The target is a glyoxalase from Actinomycetes, possibly a single domain of it: MSTTDTRSPQNVTTTATTFSSTTDLTSALIRAAIAHGEHENRTGAADPNWPDWYAAYMVAEQAGTEPPL

The starting binder is a 90-residue minibinder: QNLSSKWSPGMRLIASEQINLVKANPDPEATAELLTTLKKIIVKRLSKKKRKRITKFVNRQIRRIKNSDSPEKIVDYFTDAIIALGDALQ

The site on the target is mostly helical. Its nonpolar surface includes Leu25, Leu29, Trp50, Tyr54 and Ala55, with acidic Glu40 and Asp52 nearby and a loop running from Thr15 to Ser21. The binder meets it chiefly with helices 1 and 2. All structures and binding effects here are computed, so experiments might tell a different story.

## Candidate 1: M11I/I14Y/R45L

In the binder, Met11 rests on target Pro51 and Ile14 on target Ala55, while Arg45 hydrogen-bonds to target His36, pairs with Glu40 and lies against Trp50. What does M11I/I14Y/R45L do?

It brings a large predicted loss, and the starting design remains the incumbent. No reliable bound arrangement emerges. Leucine cannot make arginine's polar bonds and tyrosine may crowd the interface, but the three effects cannot be separated.

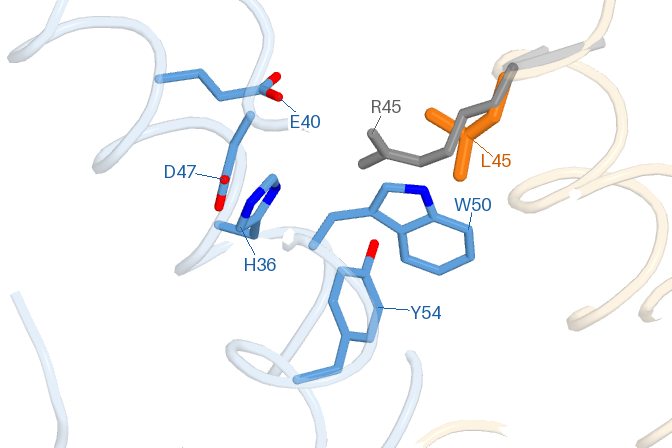
R45L is overlaid on the earlier pose, with the old side chain gray, the new one orange, and target residues including His36, Glu40 and Trp50 blue. Here and below, any dashes link polar atoms that lie close in one sampled model; the discussion ignores those that don't recur across predictions.

## Candidate 2: L38I/V75I/L85M

Binder Leu38, on helix 2, sits against target Leu29, whereas Val75 and Leu85 on binder helix 4 make no lasting target contact. How does L38I/V75I/L85M fare?

This candidate is a better predicted binder and becomes the incumbent, carrying all three replacements forward. Ile38 only grazes target Leu29, and the other two stay off the interface. The contacts do not explain the gain or single out its source.

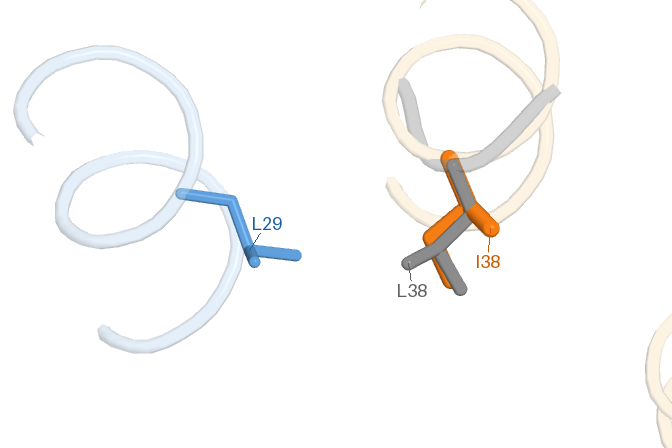
L38I is shown beside target Leu29.

## Candidate 3: L34I

Leu34 on binder helix 2 nestles among target Thr22, Leu25 and Thr26. Does L34I, which merely moves a methyl branch, matter?

It is expected to hurt badly, and the binder can no longer be placed with confidence. Isoleucine is just as nonpolar but branches closer to the backbone, so this patch probably depends on leucine's shape.

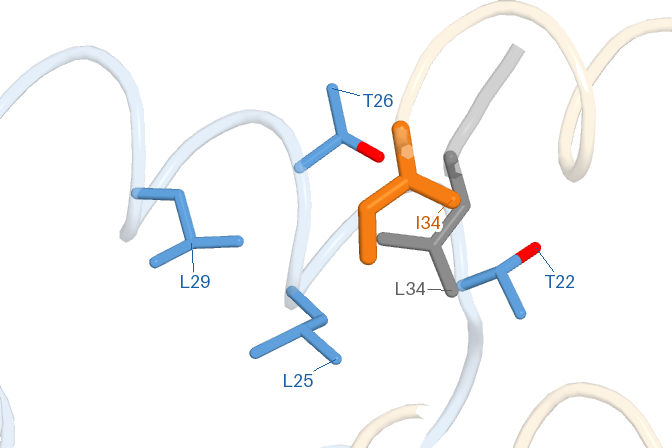
L34I appears with target Thr22, Leu25, Thr26 and Leu29.

## Candidate 4: I14Y/Q18E/I38K

The incumbent's Ile14 contacts target Tyr54, Ala55 and Met58, its Gln18 meets target Leu25, and its Ile38 brushes target Leu29. What follows from I14Y/Q18E/I38K?

The result is a far poorer predicted binder, with no trustworthy pose. Two charges beside the target's leucines may be costly to shield from water, and tyrosine may be too large, though none is tested alone.

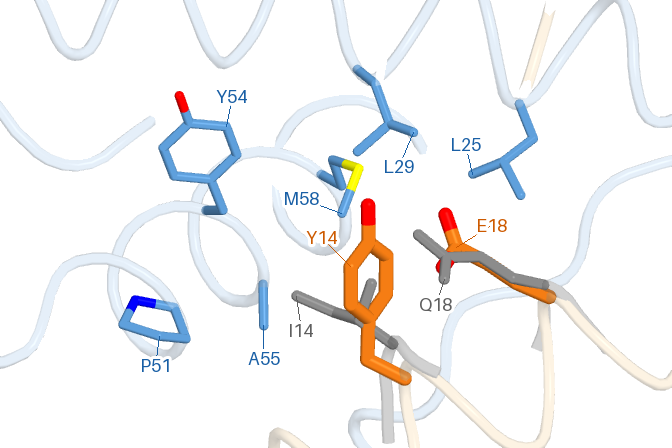
I14Y and Q18E are overlaid on the earlier pose near target Leu25, Tyr54, Ala55 and Met58.

## Candidate 5: A30Y

Ala30 on binder helix 2 just reaches target Thr22 and Thr23. What happens when A30Y puts an aromatic ring there?

A large predicted loss follows, and the binding mode becomes uncertain. A light contact need not mean spare room, and alanine may suit this spot because the two chains pass close together.

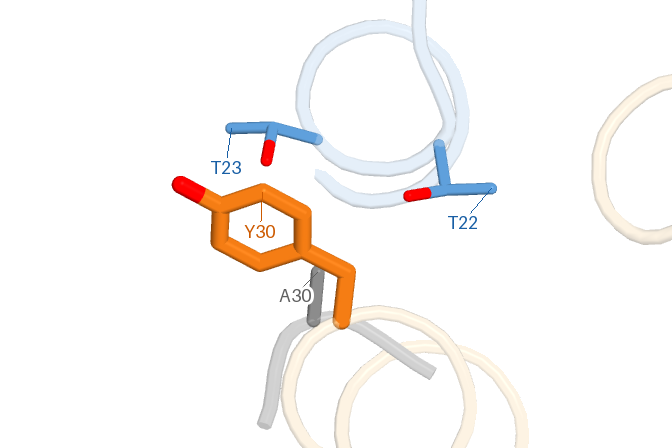
A30Y is drawn with target Thr22 and Thr23.

## Candidate 6: A15F

Ala15 on binder helix 1 has no regular partner on the target. Does A15F make a difference?

Yes, it is expected to hurt. Phe15 finds no partner either, so the contacts offer no explanation. The ring might disturb how the binder's own helices fit together.

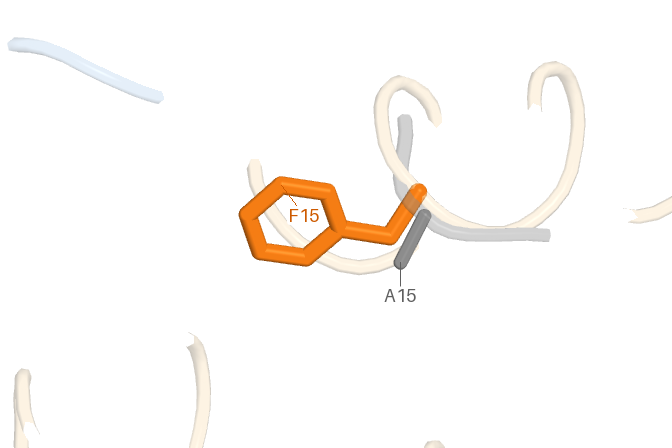
A15F is shown with no target residue close enough to draw.

## Candidate 7: L89F

Leu89 on binder helix 4 leans on target Trp50. How does L89F, which sets one aromatic side chain by another, compare?

It gives a poorer predicted binder. Phe89 still meets target Trp50 but picks up no new partner. Leucine's smaller, branched side chain may simply fit here more easily than a flat ring.

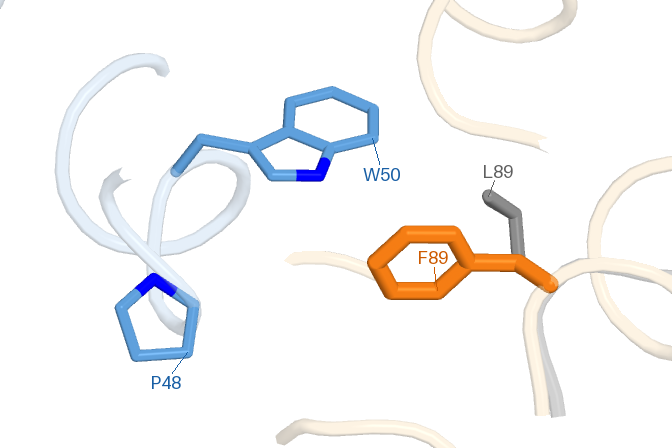
L89F appears beside target Pro48 and Trp50.

## Candidate 8: T55I

Thr55 lies on binder helix 3, without sustained target contact. What comes of exchanging its hydroxyl for hydrocarbon in T55I?

Predicted binding is essentially unchanged, and the incumbent stays. Ile55 also remains off the interface, which probably explains the indifference. Elsewhere, binder Ile14 gains contact with target Pro51, and binder Leu21 loses target Ser21.

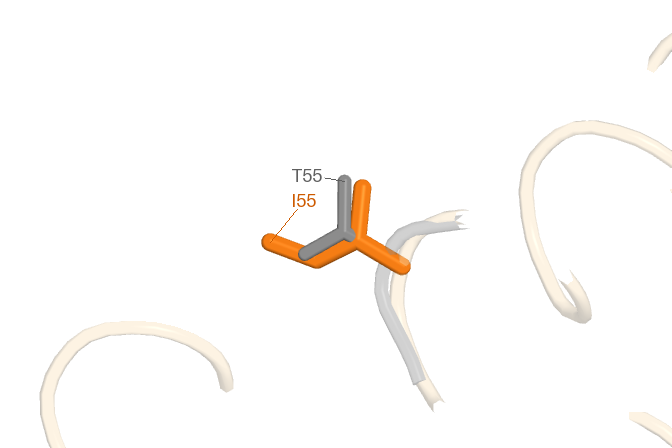
T55I is shown with no target residue in drawing range.

## Candidate 9: E17Q/Q18F/R45W

Binder Glu17 skims the target loop at Thr17, Thr18 and Phe19. Binder Gln18 meets target Leu25, and binder Arg45 engages target His36, Glu40 and Trp50. Where does E17Q/Q18F/R45W land?

It is a predicted loss. Gln17 grazes only target Thr17, Phe18 reaches target Leu25 and Leu29, and Trp45 lies against target His36, Ala46, Asp47 and Trp50. Binder Ile14 and Leu21 also gain target Pro51 and Thr22, respectively. More contact need not mean a better fit, although which replacement is responsible remains unclear.

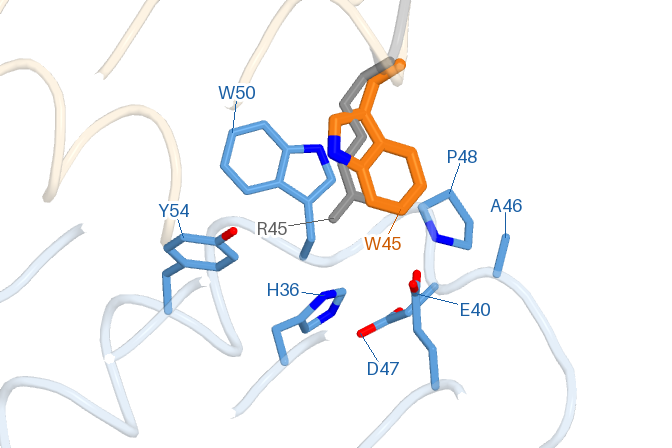
R45W is drawn among target His36, Glu40, Ala46, Asp47 and Trp50.

## Candidate 10: I41L

Ile41 on binder helix 2 is surrounded by target Leu29, Ala33, Trp50 and Tyr54. How does its isomer do in I41L?

The replacement is expected to hurt. Leu41 keeps only target Leu29, losing the alanine and both aromatic rings. Isoleucine's branching seems to let it span this hollow between target helices.

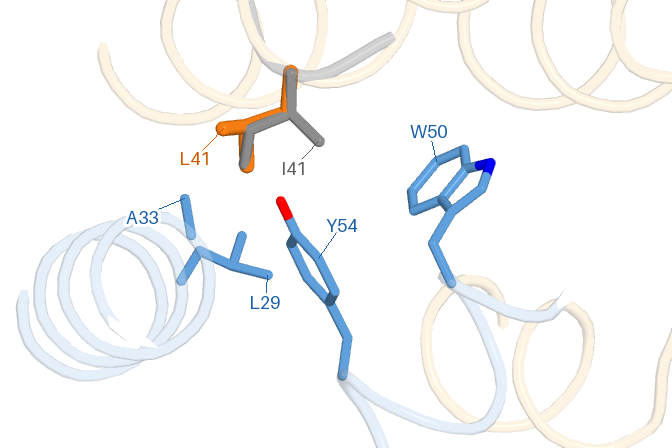
I41L is shown with target Leu29, Ala33, Trp50 and Tyr54.

## Candidate 11: E17D

Glu17 on binder helix 1 lightly touches target Thr17, Thr18 and Phe19. What is the effect of E17D, the same charge on a shorter side chain?

This candidate is a poorer predicted binder. Asp17 forms a hydrogen bond to target Thr17 but no longer reaches the next two loop residues. Reach along the loop may be worth more than that bond.

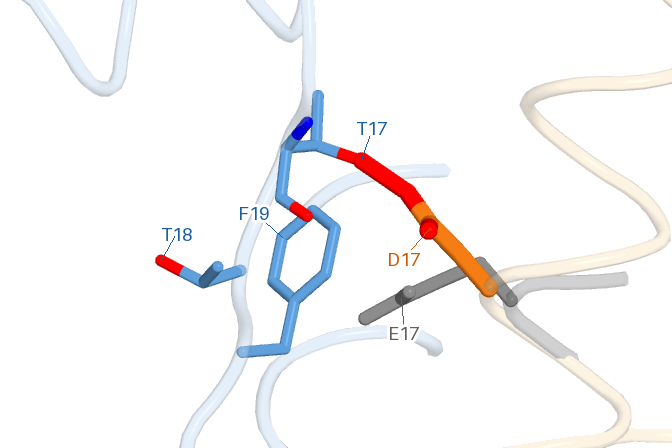
E17D appears with target Thr17, Thr18 and Phe19.

## Candidate 12: R45W

Arg45 on binder helix 2 has a hydrogen bond to target His36, a salt bridge to Glu40 and contact with Trp50. What does R45W do by itself?

The prediction hardly moves, so the incumbent keeps arginine. Trp45 spreads over target His36, Ala46, Asp47 and Trp50, while binder Lys44 takes up a salt bridge to target Glu40. These contacts plausibly compensate for those lost. Candidate 9's loss therefore probably involves E17Q, Q18F or the combination.

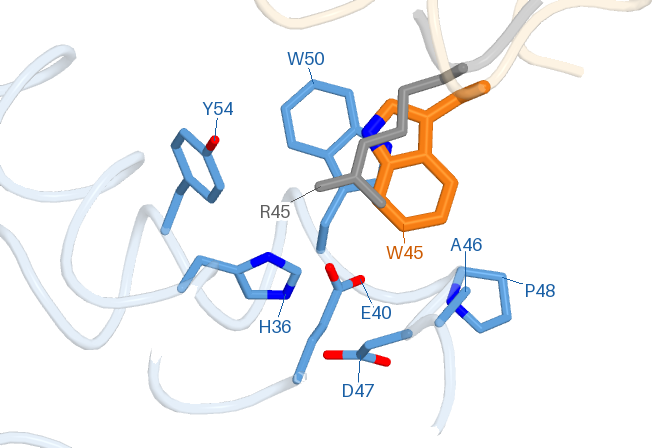
R45W is pictured near target His36, Glu40, Ala46, Asp47 and Trp50.

## Candidate 13: G10S/I41V/R45L

Gly10 on binder helix 1 makes a backbone hydrogen bond to target Asp52. Binder Ile41 meets target Leu29, Ala33, Trp50 and Tyr54, and binder Arg45 engages target His36, Glu40 and Trp50. How does G10S/I41V/R45L turn out?

The predicted loss is large, with no dependable pose. Serine may obstruct the backbone's close approach, valine may underfill the hollow, and leucine offers neither arginine's charge nor tryptophan's broad face. Any of these could contribute.

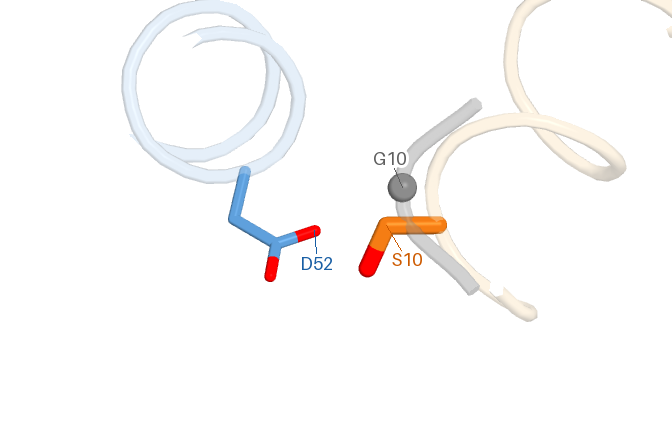
G10S is overlaid on the earlier pose beside target Asp52.

## Candidate 14: I38V

Binder Ile38 makes only glancing contact with target Leu29. What happens when I38V trims one carbon?

A large predicted gain makes this the incumbent. Val38 still only brushes target Leu29, so the contacts do not account for it. Perhaps a compact nonpolar side chain lets the surrounding helices settle with less strain.

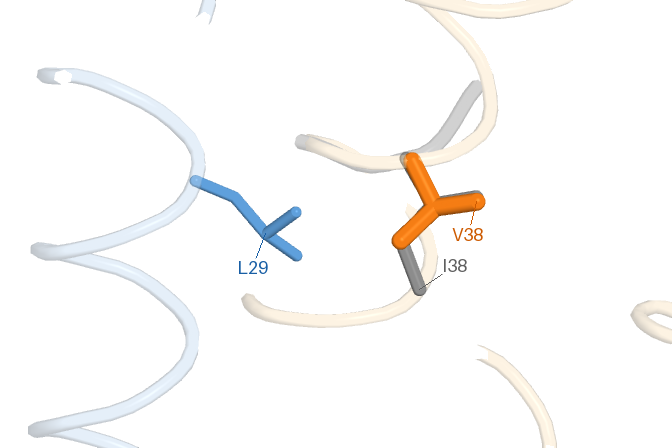
I38V is drawn next to target Leu29.

## Candidate 15: E33Q

Glu33 on binder helix 2 is in slight contact with target Thr26. Does removing its charge with E33Q change anything?

Predicted binding stays about level, and the replacement is not carried forward. Gln33 touches the same threonine just as lightly, suggesting that the charge contributes little here.

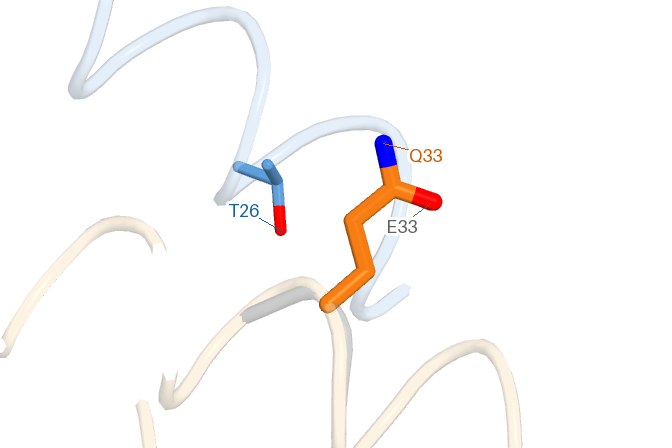
E33Q is shown beside target Thr26.

## Candidate 16: L13F

Leu13 on binder helix 1 grazes target Thr17, Ala55 and Val59. How does a ring fare here, in L13F?

It is expected to help, and this candidate becomes the incumbent. Phe13 settles against target Thr18, Phe19 and Val59. Binder Glu17 gains a hydrogen bond to the backbone of target Thr18, and both it and binder Leu21 now rest on target Thr17. The ring probably fills a gap between the target's loop and helix, steadying the loop against the binder.

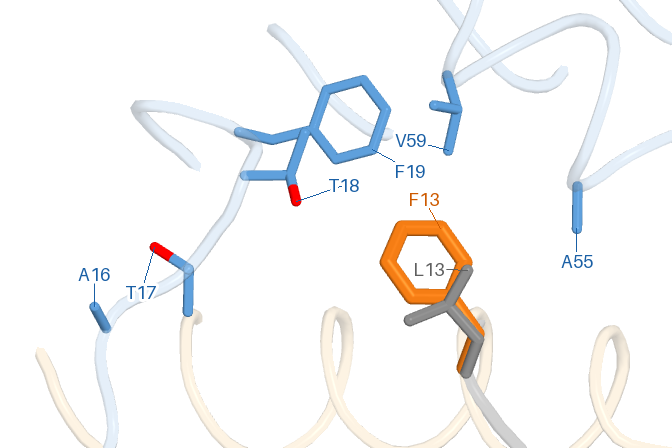
L13F appears with target Thr17, Thr18, Phe19, Ala55 and Val59.

## Candidate 17: F13I/E17D/L89Y

Binder Phe13 contacts target Thr18, Phe19 and Val59, binder Glu17 hydrogen-bonds to the target backbone at Thr18 and Phe19, and binder Leu89 meets target Trp50. What does F13I/E17D/L89Y produce?

It produces a far poorer predicted binder. Ile13 has no lasting target contact, and Asp17 bonds only to target Thr17. Binder Ser8 loses its hydrogen bond to target Asp52, while binder Ile14 and Leu21 lose target Tyr54 and Thr17, respectively. Tyr89 adds hydrogen bonds to target Trp50 and the Pro48 backbone, and binder Met11 gains that tryptophan too. A loosened hold on the loop probably outweighs these additions, though no single replacement can be blamed.

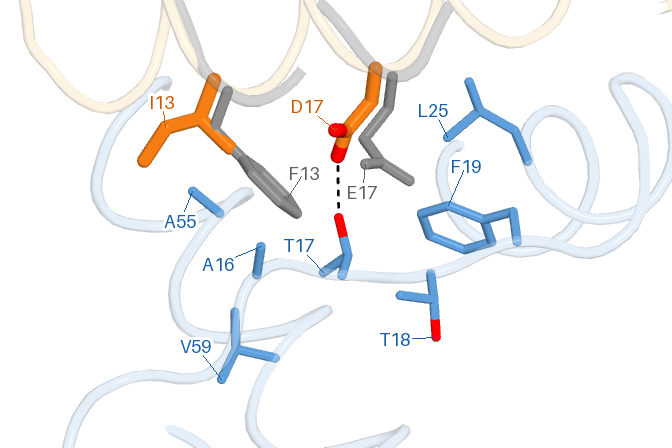
E17D and F13I are drawn with target Thr17, Thr18, Phe19 and Val59.

## What the target wants

The best design is candidate 16, a far better predicted binder than the start, with a confidently modelled interface. It carries L13F/L38V/V75I/L85M.

Its sequence is: QNLSSKWSPGMRFIASEQINLVKANPDPEATAELLTTVKKIIVKRLSKKKRKRITKFVNRQIRRIKNSDSPEKIIDYFTDAIIAMGDALQ

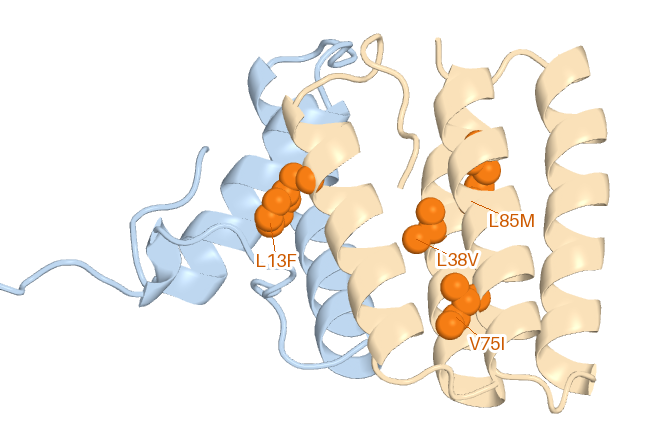
The whole final complex shows the target in pale blue, the binder in pale orange, and side chains that differ from the start as orange spheres.

The predictions favor a closely fitted nonpolar core with hydrogen bonds at its edges. On binder helix 1, they favor aromatic Phe13 against the target's loop and Val59, and Glu17, long enough to reach the loop's backbone. Binder Met11, Ile14, Gln18 and Leu21 complete that face, and binder Ser8 and Gly10 bond to target Asp52, although none of these is tested alone.

On binder helix 2, the favored shapes are specific: Leu34 against target Leu25, compact Val38 beside target Leu29, and Ile41 reaching target Trp50 and Tyr54. Binder position 45 accepts arginine or tryptophan, both touching target Trp50, the only contact Arg45 retains in the final model. Binder position 89 does best with leucine against the same ring.

The predictions argue against bulky rings at binder positions 15, 30 and 89, a shorter acid at 17, and exchanging leucine and isoleucine at 34 or 41. Less certainly, because they appear only in combinations, they also disfavor tyrosine at 14, leucine at 45, and charges at 18 and 38 facing the target's leucines.